Designing a nanobody against a helix-turn-helix regulator

The surface this nanobody covers is a patch of helices and adjoining loops, rich in acidic side chains with a few hydrophobic and basic ones among them. It belongs to a helix-turn-helix transcriptional regulator from the Terrabacteria group.

Target sequence: MSIILRLDRVMADRKISLNDLAEQVGIANVNLSKIKTGKISAIRFSTLEAICDILDCQPGDILEYKREDKKRNNSDEQDMNNKDE

Starting nanobody: EVQLVESGGGLVQPGGSLRLSCAASGFKFSIYPISWVRQAPGKGLEWIGRISIGGSTEYNPSLKSLVTISRDNSKNTLYLQMNSLRAEDTATYYCARPKPGSYPYYPDVDAFEYWGQGTTVTVSS

This is the structural model for those sequences.
Amino acid sequence: MSIILRLDRVMADRKISLNDLAEQVGIANVNLSKIKTGKISAIRFSTLEAICDILDCQPGDILEYKREDKKRNNSDEQDMNNKDE
Amino acid sequence: EVQLVESGGGLVQPGGSLRLSCAASGFKFSIYPISWVRQAPGKGLEWIGRISIGGSTEYNPSLKSLVTISRDNSKNTLYLQMNSLRAEDTATYYCARPKPGSYPYYPDVDAFEYWGQGTTVTVSS
């Protein structure tokens, strides 16, 4: 997944537990656990807004884009003068 | 049990300043955003502002220049500093803790589940 969730880092900085955060957001612990562990493919803006508001942070503190979705040695595409992997 | 106790109210002259306190107990104060709300005599509730767990503040735009909210987590205490007080600032001032899932901090007083008893501020010459 190119988008990495950093909720665990922000929760540690704020010293707030999964249970407390889930309660304040108003969602089930299992759903917040999936967000914390990155086992989701989507997040509603309303959920993201609530998390950011409660944790006093920005979406960029929780979401990180990592451009490592392709290998450097992908020789099957060597005709490319630019490697966009 | 959750308790919020406001103090510091009283009589103050126009143009004066006052700092209100809200002592919190029965919950982990440091992980809750807390709001100040006021009610002028015969009027509805008016949200003043709030402070988040990281210390960021948000204010009612009509009051932003008059108030400053702060917190001291080591003392479980929330503060409201008011400056340049006017007669229309006469009100009972409450601190309030939000209901689960009531975020963001929109000025809907139904978003709060725990309230203090209030402290009264009277601004008169």

All structures here are computed, so every effect on binding is a prediction, not a measurement. Residues are numbered sequentially along each chain, without an antibody scheme. Substitutions are always in the binder, and each candidate is made from and compared with the parent sequence, the best design so far.

Q: Ile53 in CDR2 rests against target Arg14, Ile54 and Leu55. Is Ile53Asp harmful or helpful to the complex?

A: Very harmful, by prediction, and the parent sequence stays. No reliable binding arrangement emerges, probably because a charged carboxylate suits this largely nonpolar spot poorly.

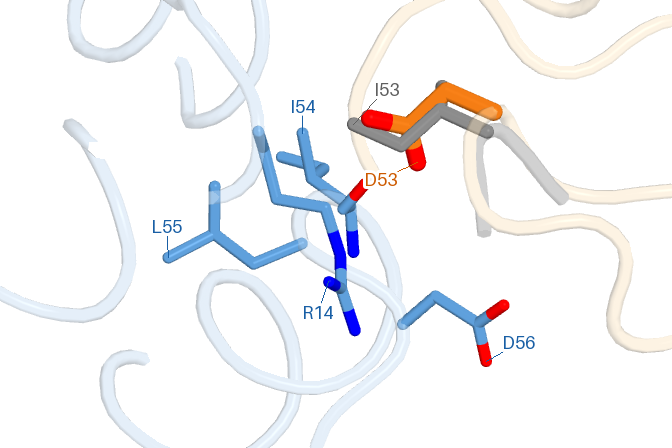
Ile53Asp laid onto the parent's pose, with the old side chain gray, the new one orange, and target Arg14, Ile54, Leu55 and Asp56 blue. Dashes in these pictures mark polar contacts in a single prediction; the text follows the consensus of the predictions, so the two can differ.

Q: Gly54 in CDR2 makes a backbone hydrogen bond to target Asp56. Is the binder improved by Gly54Gln?

A: It appears so in the model, and this candidate becomes the parent sequence. Glutamine lies against target Arg14 and Asp56. That added packing may outweigh the loss of backbone bonds from binder positions 54 and 56, and of Ile53's contact with target Ile54.

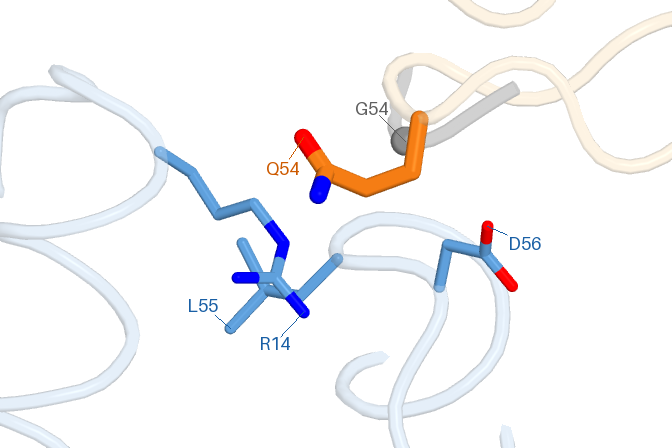
Gly54Gln beside target Arg14, Leu55 and Asp56.

Q: Tyr32 in CDR1 touches target Gln24, Arg50 in CDR2 forms a salt bridge with target Asp53, and Gln54 meets target Arg14 and Asp56. How would Tyr32Ala+Arg50Gln+Gln54Gly change engagement with the target?

A: It greatly weakens predicted engagement and is dropped. The binder cannot be placed with confidence. Removing a charge pair and packing surface together is a plausible cause, though the individual effects cannot be separated.

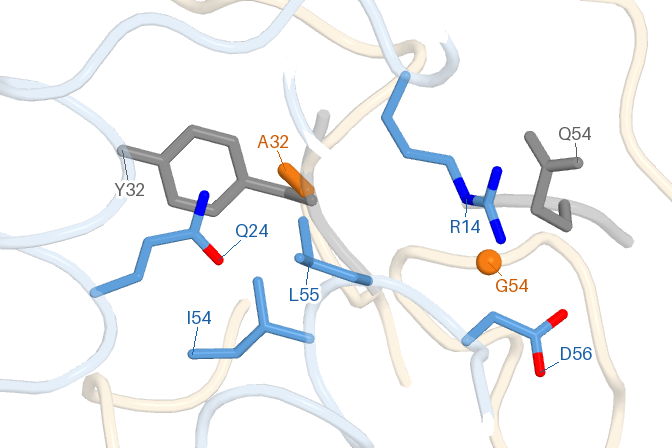
Gln54Gly and Tyr32Ala laid onto the parent's pose, with target Arg14, Gln24, Ile54, Leu55 and Asp56.

Q: Gly101 in CDR3 hydrogen-bonds to target Gln24, backbone to backbone. Would Gly101Glu be expected to raise or lower binding relative to the parent sequence?

A: Lower it sharply, most likely, so glycine stays. No convincing complex forms. Glutamate may crowd this close approach while bringing negative charge to an already acidic surface.

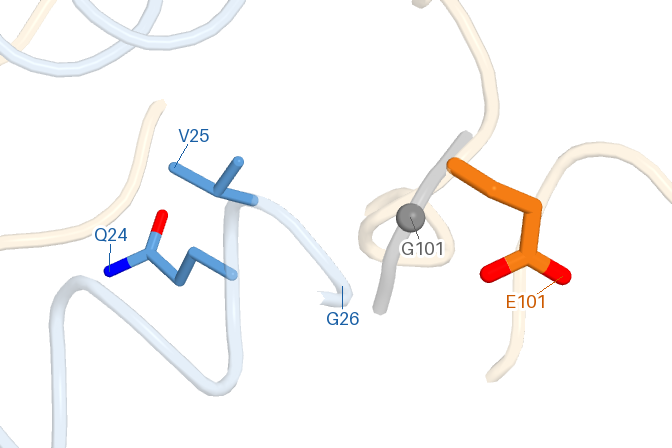
Gly101Glu laid onto the parent's pose, near target Gln24, Val25 and Gly26.

Q: In CDR3, Pro100 leans on target Glu23, Gly101 bonds to target Gln24, and Pro104 grazes target Glu49. Is Pro100Lys+Gly101Thr+Pro104Ile a gain, a loss or neutral for binding?

A: A large predicted loss, and it is not kept. The binder's placement becomes uncertain. Proline restricts a backbone and glycine permits unusual turns, so replacing all three may reshape the loop.

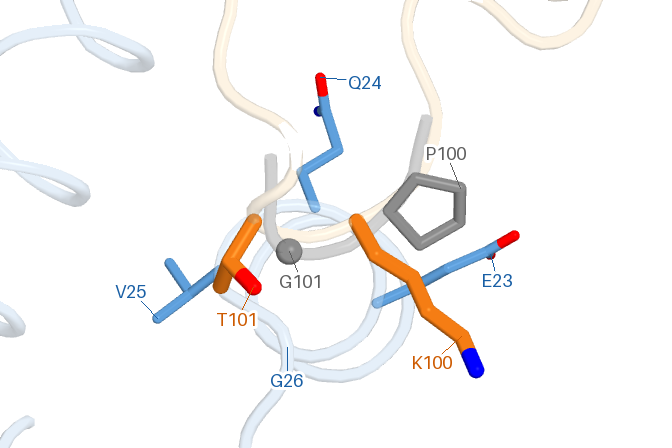
Gly101Thr and Pro100Lys with target Glu23, Gln24, Val25 and Gly26.

Q: Ile31 in CDR1 touches target Ile16 and Asp20 and makes a backbone bond to target Gln24. In CDR2, Ser52 hydrogen-bonds to target Asp56, and Gln54 meets target Arg14 and Asp56. Is Ile31Leu+Ser52Gly+Gln54Gly harmful or helpful?

A: Harmful, as modelled, so the parent sequence stands. Leu31 loses target Asp20, Gly52 only brushes target Asp56, and the glutamine's packing disappears. Binder residues 54 to 56 regain backbone bonds to target Asp56, which apparently cannot make up for the missing side-chain contacts.

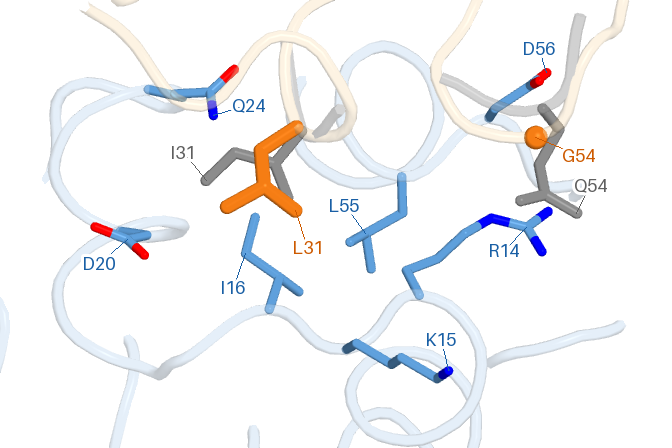
Ile31Leu and Gln54Gly with target Arg14, Lys15, Ile16, Asp20, Gln24, Leu55 and Asp56.

Q: Lys28 in CDR1 and Arg50 form salt bridges with target Asp20 and Asp53 respectively, while Ser52 bonds to target Asp56. Is the binder improved by Lys28Asn+Arg50Phe+Ser52Gln?

A: It appears not; predicted binding worsens greatly, and the candidate is set aside. It finds no dependable fit. Losing positive charge opposite the aspartates could be responsible, as could extra bulk at position 52.

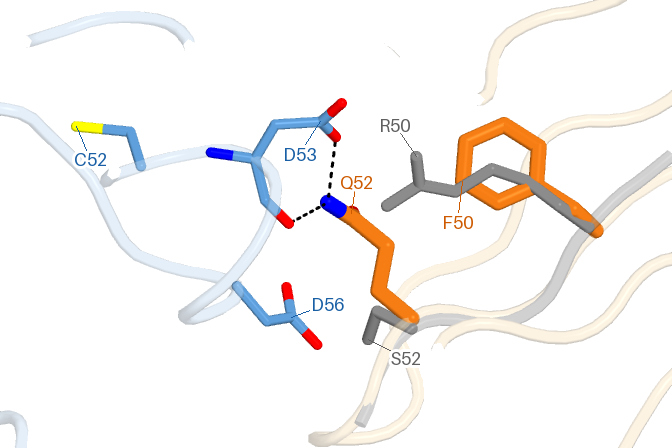
Ser52Gln and Arg50Phe with target Cys52, Asp53 and Asp56.

Q: Ser52 and Ser56 in CDR2 hydrogen-bond to target Asp56, and Tyr103 in CDR3 lies across target Ala50, Asp53 and Ile54. How would Ser52Ala+Ser56Thr+Tyr103Arg change engagement?

A: It strengthens computed engagement, and all three substitutions enter the parent sequence. Arg103 forms a salt bridge with target Glu49 while touching target Ala50 and Asp53. Ala52 keeps only packing against target Asp56, but Thr56 retains its hydrogen bond, and binder residues 54 to 56 add backbone bonds to that aspartate. Both charge matching and a better-seated CDR2 may contribute.

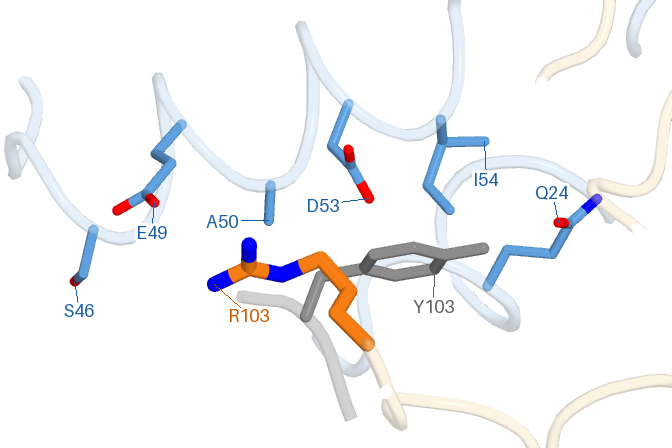
Tyr103Arg with target Gln24, Ser46, Glu49, Ala50, Asp53 and Ile54.

Q: Ile53 now sits against target Arg14 and Leu55. Would Ile53Val be expected to raise or lower binding?

A: Lower it, most likely by a wide margin, so isoleucine remains. Valine merely skims target Ile54, and binder Pro100 loses contact with target Glu23. Hydrophobic character alone seems insufficient here without isoleucine's reach.

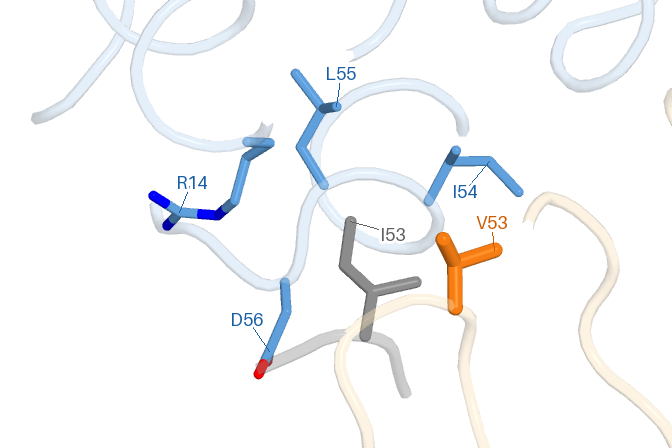
Ile53Val with target Arg14, Ile54, Leu55 and Asp56.

Q: Arg103 pairs with target Glu49, while its CDR3 neighbours Pro104 and Asp110 have no consistent target contact. Is Arg103Tyr+Pro104Arg+Asp110Asn a gain, a loss or neutral?

A: A predicted loss, leaving the parent sequence unchanged. None of the new residues engages the target steadily. An arginine one position along does not recover the salt bridge, suggesting that placement matters more than net charge.

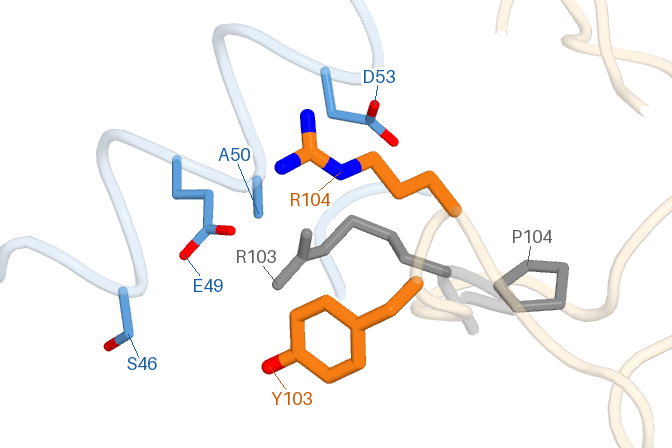
Arg103Tyr and Pro104Arg with target Ser46, Glu49, Ala50 and Asp53.

Q: Tyr32 rests on target Gln24. Is Tyr32His harmful or helpful to the complex?

A: Helpful, by prediction, and it joins the parent sequence. Histidine touches the same glutamine, while binder Arg103 loses its packing against target Glu49 but keeps the salt bridge. These contacts do not explain the improvement.

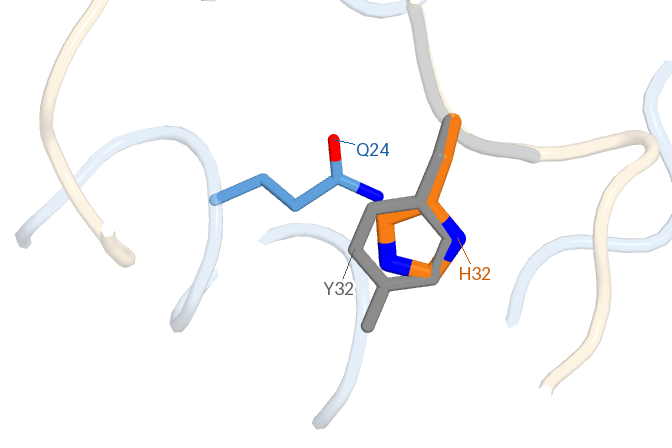
Tyr32His beside target Gln24.

Q: Gly101 now bonds to the backbones of target Glu23 and Gln24. Is the binder improved by Gly101Asn?

A: It appears not; modelled binding worsens, and glycine is retained. Asparagine keeps the bond to target Gln24 and touches target Val25 and Gly26, while binder Lys28 regains its bridge to target Asp20. The bond to target Glu23 is lost, however, hinting that a side chain here disturbs the backbone fit.

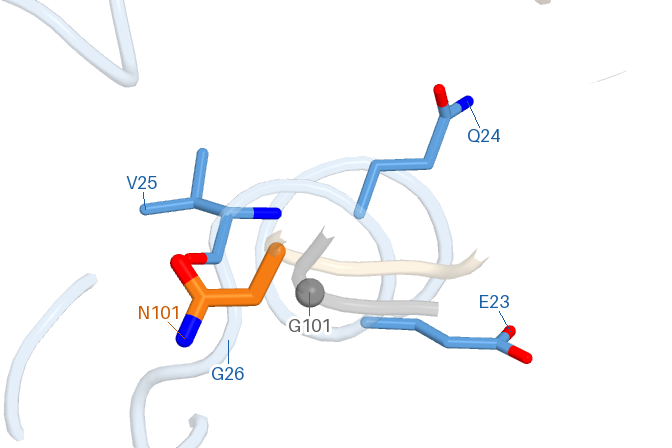
Gly101Asn with target Glu23, Gln24, Val25 and Gly26.

Q: Ala52 sits against target Asp56. How would Ala52Asn change engagement?

A: It is predicted to weaken engagement severely and is discarded. No trustworthy complex results. Serine and alanine both fit here, so asparagine may be too large for the space where CDR2 wraps the aspartate.

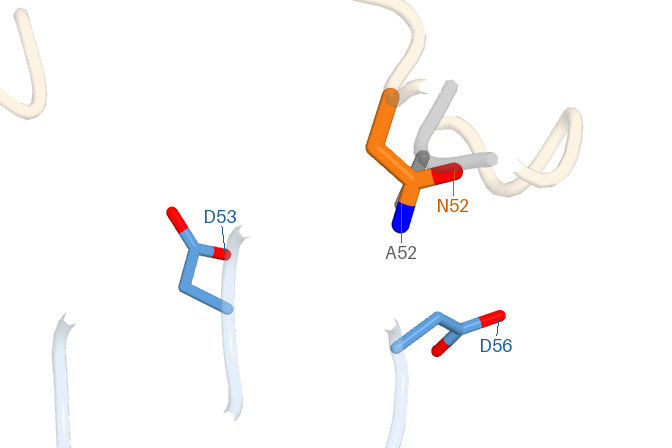
Ala52Asn with target Asp53 and Asp56.

Q: Arg103 now forms salt bridges with target Glu49 and Asp53 and also touches target Ala50 and Ile54. Would Arg103Tyr alone be expected to raise or lower binding?

A: Lower it greatly, most likely, so arginine stays. The model cannot settle on a placement. Tyrosine was accommodated in earlier designs, but this parent sequence seems to depend on arginine's charge pairing.

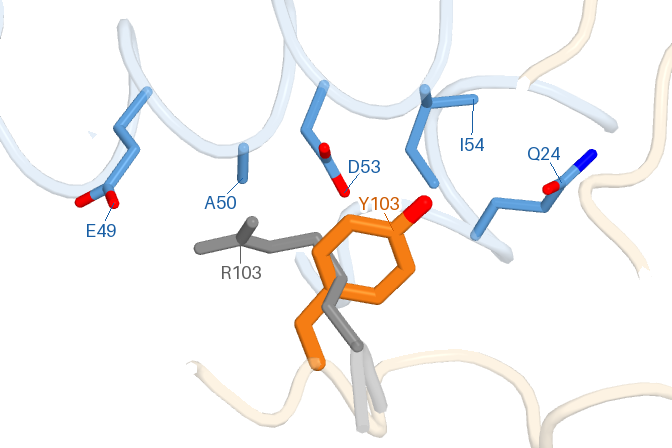
Arg103Tyr laid onto the parent's pose, with target Gln24, Glu49, Ala50, Asp53 and Ile54.

Q: Arg50 forms a salt bridge with target Asp53. Is Arg50Phe alone a gain, a loss or neutral?

A: A large computed loss, and it is rejected. Phenylalanine makes no lasting target contact, and binder Pro100 leaves target Glu23, although Arg103 regains packing against target Glu49. The likely cost is the salt bridge, which an uncharged ring cannot supply.

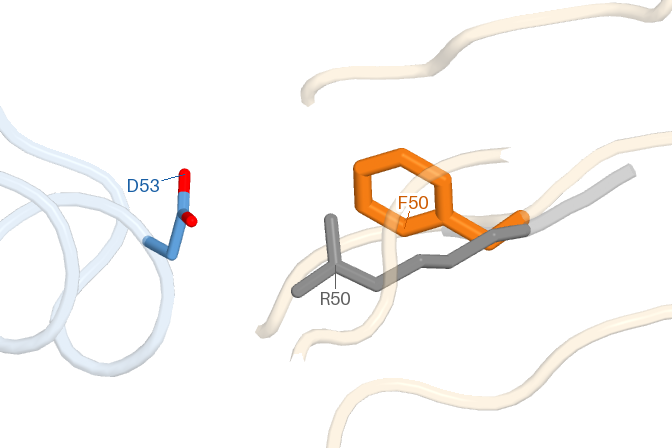
Arg50Phe beside target Asp53.

Q: Gln54 lies against target Arg14 and Asp56, with a backbone bond to the latter. Is Gln54Arg harmful or helpful?

A: Harmful, as predicted by the model, so glutamine remains. Arginine keeps those contacts and adds a salt bridge to target Asp13, while binder Lys28 and Pro33 pick up target Asp20 and Ile54 respectively. It also brings positive charge close to target Arg14, and that repulsion may outweigh the additions.

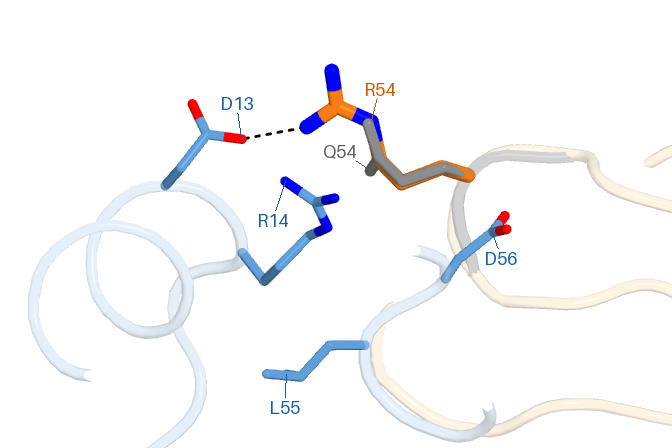
Gln54Arg with target Asp13, Arg14, Leu55 and Asp56.

Q: Lys28 has no persistent target contact in the current parent sequence. Is the binder improved by Lys28Arg?

A: It appears not; predicted binding worsens, and lysine stays. Arginine bridges to target Asp20 and hydrogen-bonds to the backbone of target Lys15, while binder Pro33 meets target Ile54. These added contacts leave the decline unexplained.

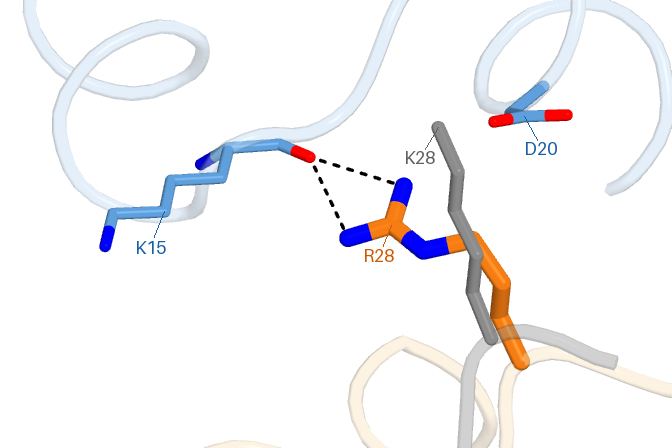
Lys28Arg with target Lys15 and Asp20.

Q: Pro33 in CDR1 only grazes target Gln24 and Ile54. How would Pro33Leu change engagement?

A: It leaves predicted engagement about the same and is not adopted. Leucine settles against target Ile54, a hydrophobic contact perhaps offset by the loss of proline's rigidity.

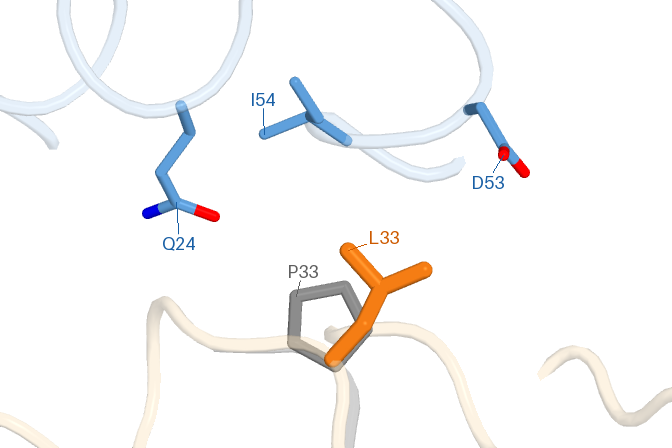
Pro33Leu with target Gln24, Asp53 and Ile54.

The best design overall carries Tyr32His+Ser52Ala+Gly54Gln+Ser56Thr+Tyr103Arg. It is predicted to bind far better than the starting nanobody, with moderate confidence in its modelled interface.

Final sequence: EVQLVESGGGLVQPGGSLRLSCAASGFKFSIHPISWVRQAPGKGLEWIGRIAIQGTTEYNPSLKSLVTISRDNSKNTLYLQMNSLRAEDTATYYCARPKPGSRPYYPDVDAFEYWGQGTTVTVSS

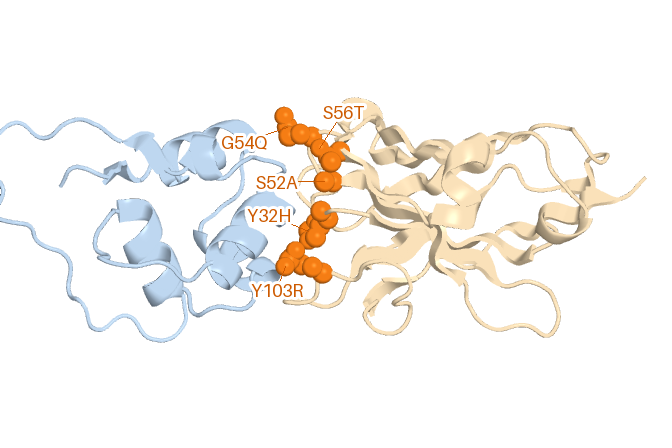
The whole final complex, with the target pale blue, the binder pale orange, and side chains that differ from the start as orange spheres.

The predictions favor a binder that meets the target's acidic helix with arginines at positions 50 and 103, pairing with target Asp53 and Glu49. In CDR2 they favor isoleucine at 53 against target Arg14 and Leu55, uncharged glutamine at 54, and a loop that surrounds target Asp56 with hydrogen bonds. Small alanine at 52 and threonine at 56 suit that loop, though neither is shown individually to improve on serine. Around target Gln24, the preferred binder has Ile31, His32 and a glycine at 101 that lets the backbones meet.

The predictions argue against shortening or charging binder position 53, enlarging 52, adding a side chain at 101, replacing either key arginine with an aromatic ring, or putting positive charge beside target Arg14. Extra contacts alone are a poor guide, since several candidates gain a salt bridge and are still predicted to bind less well.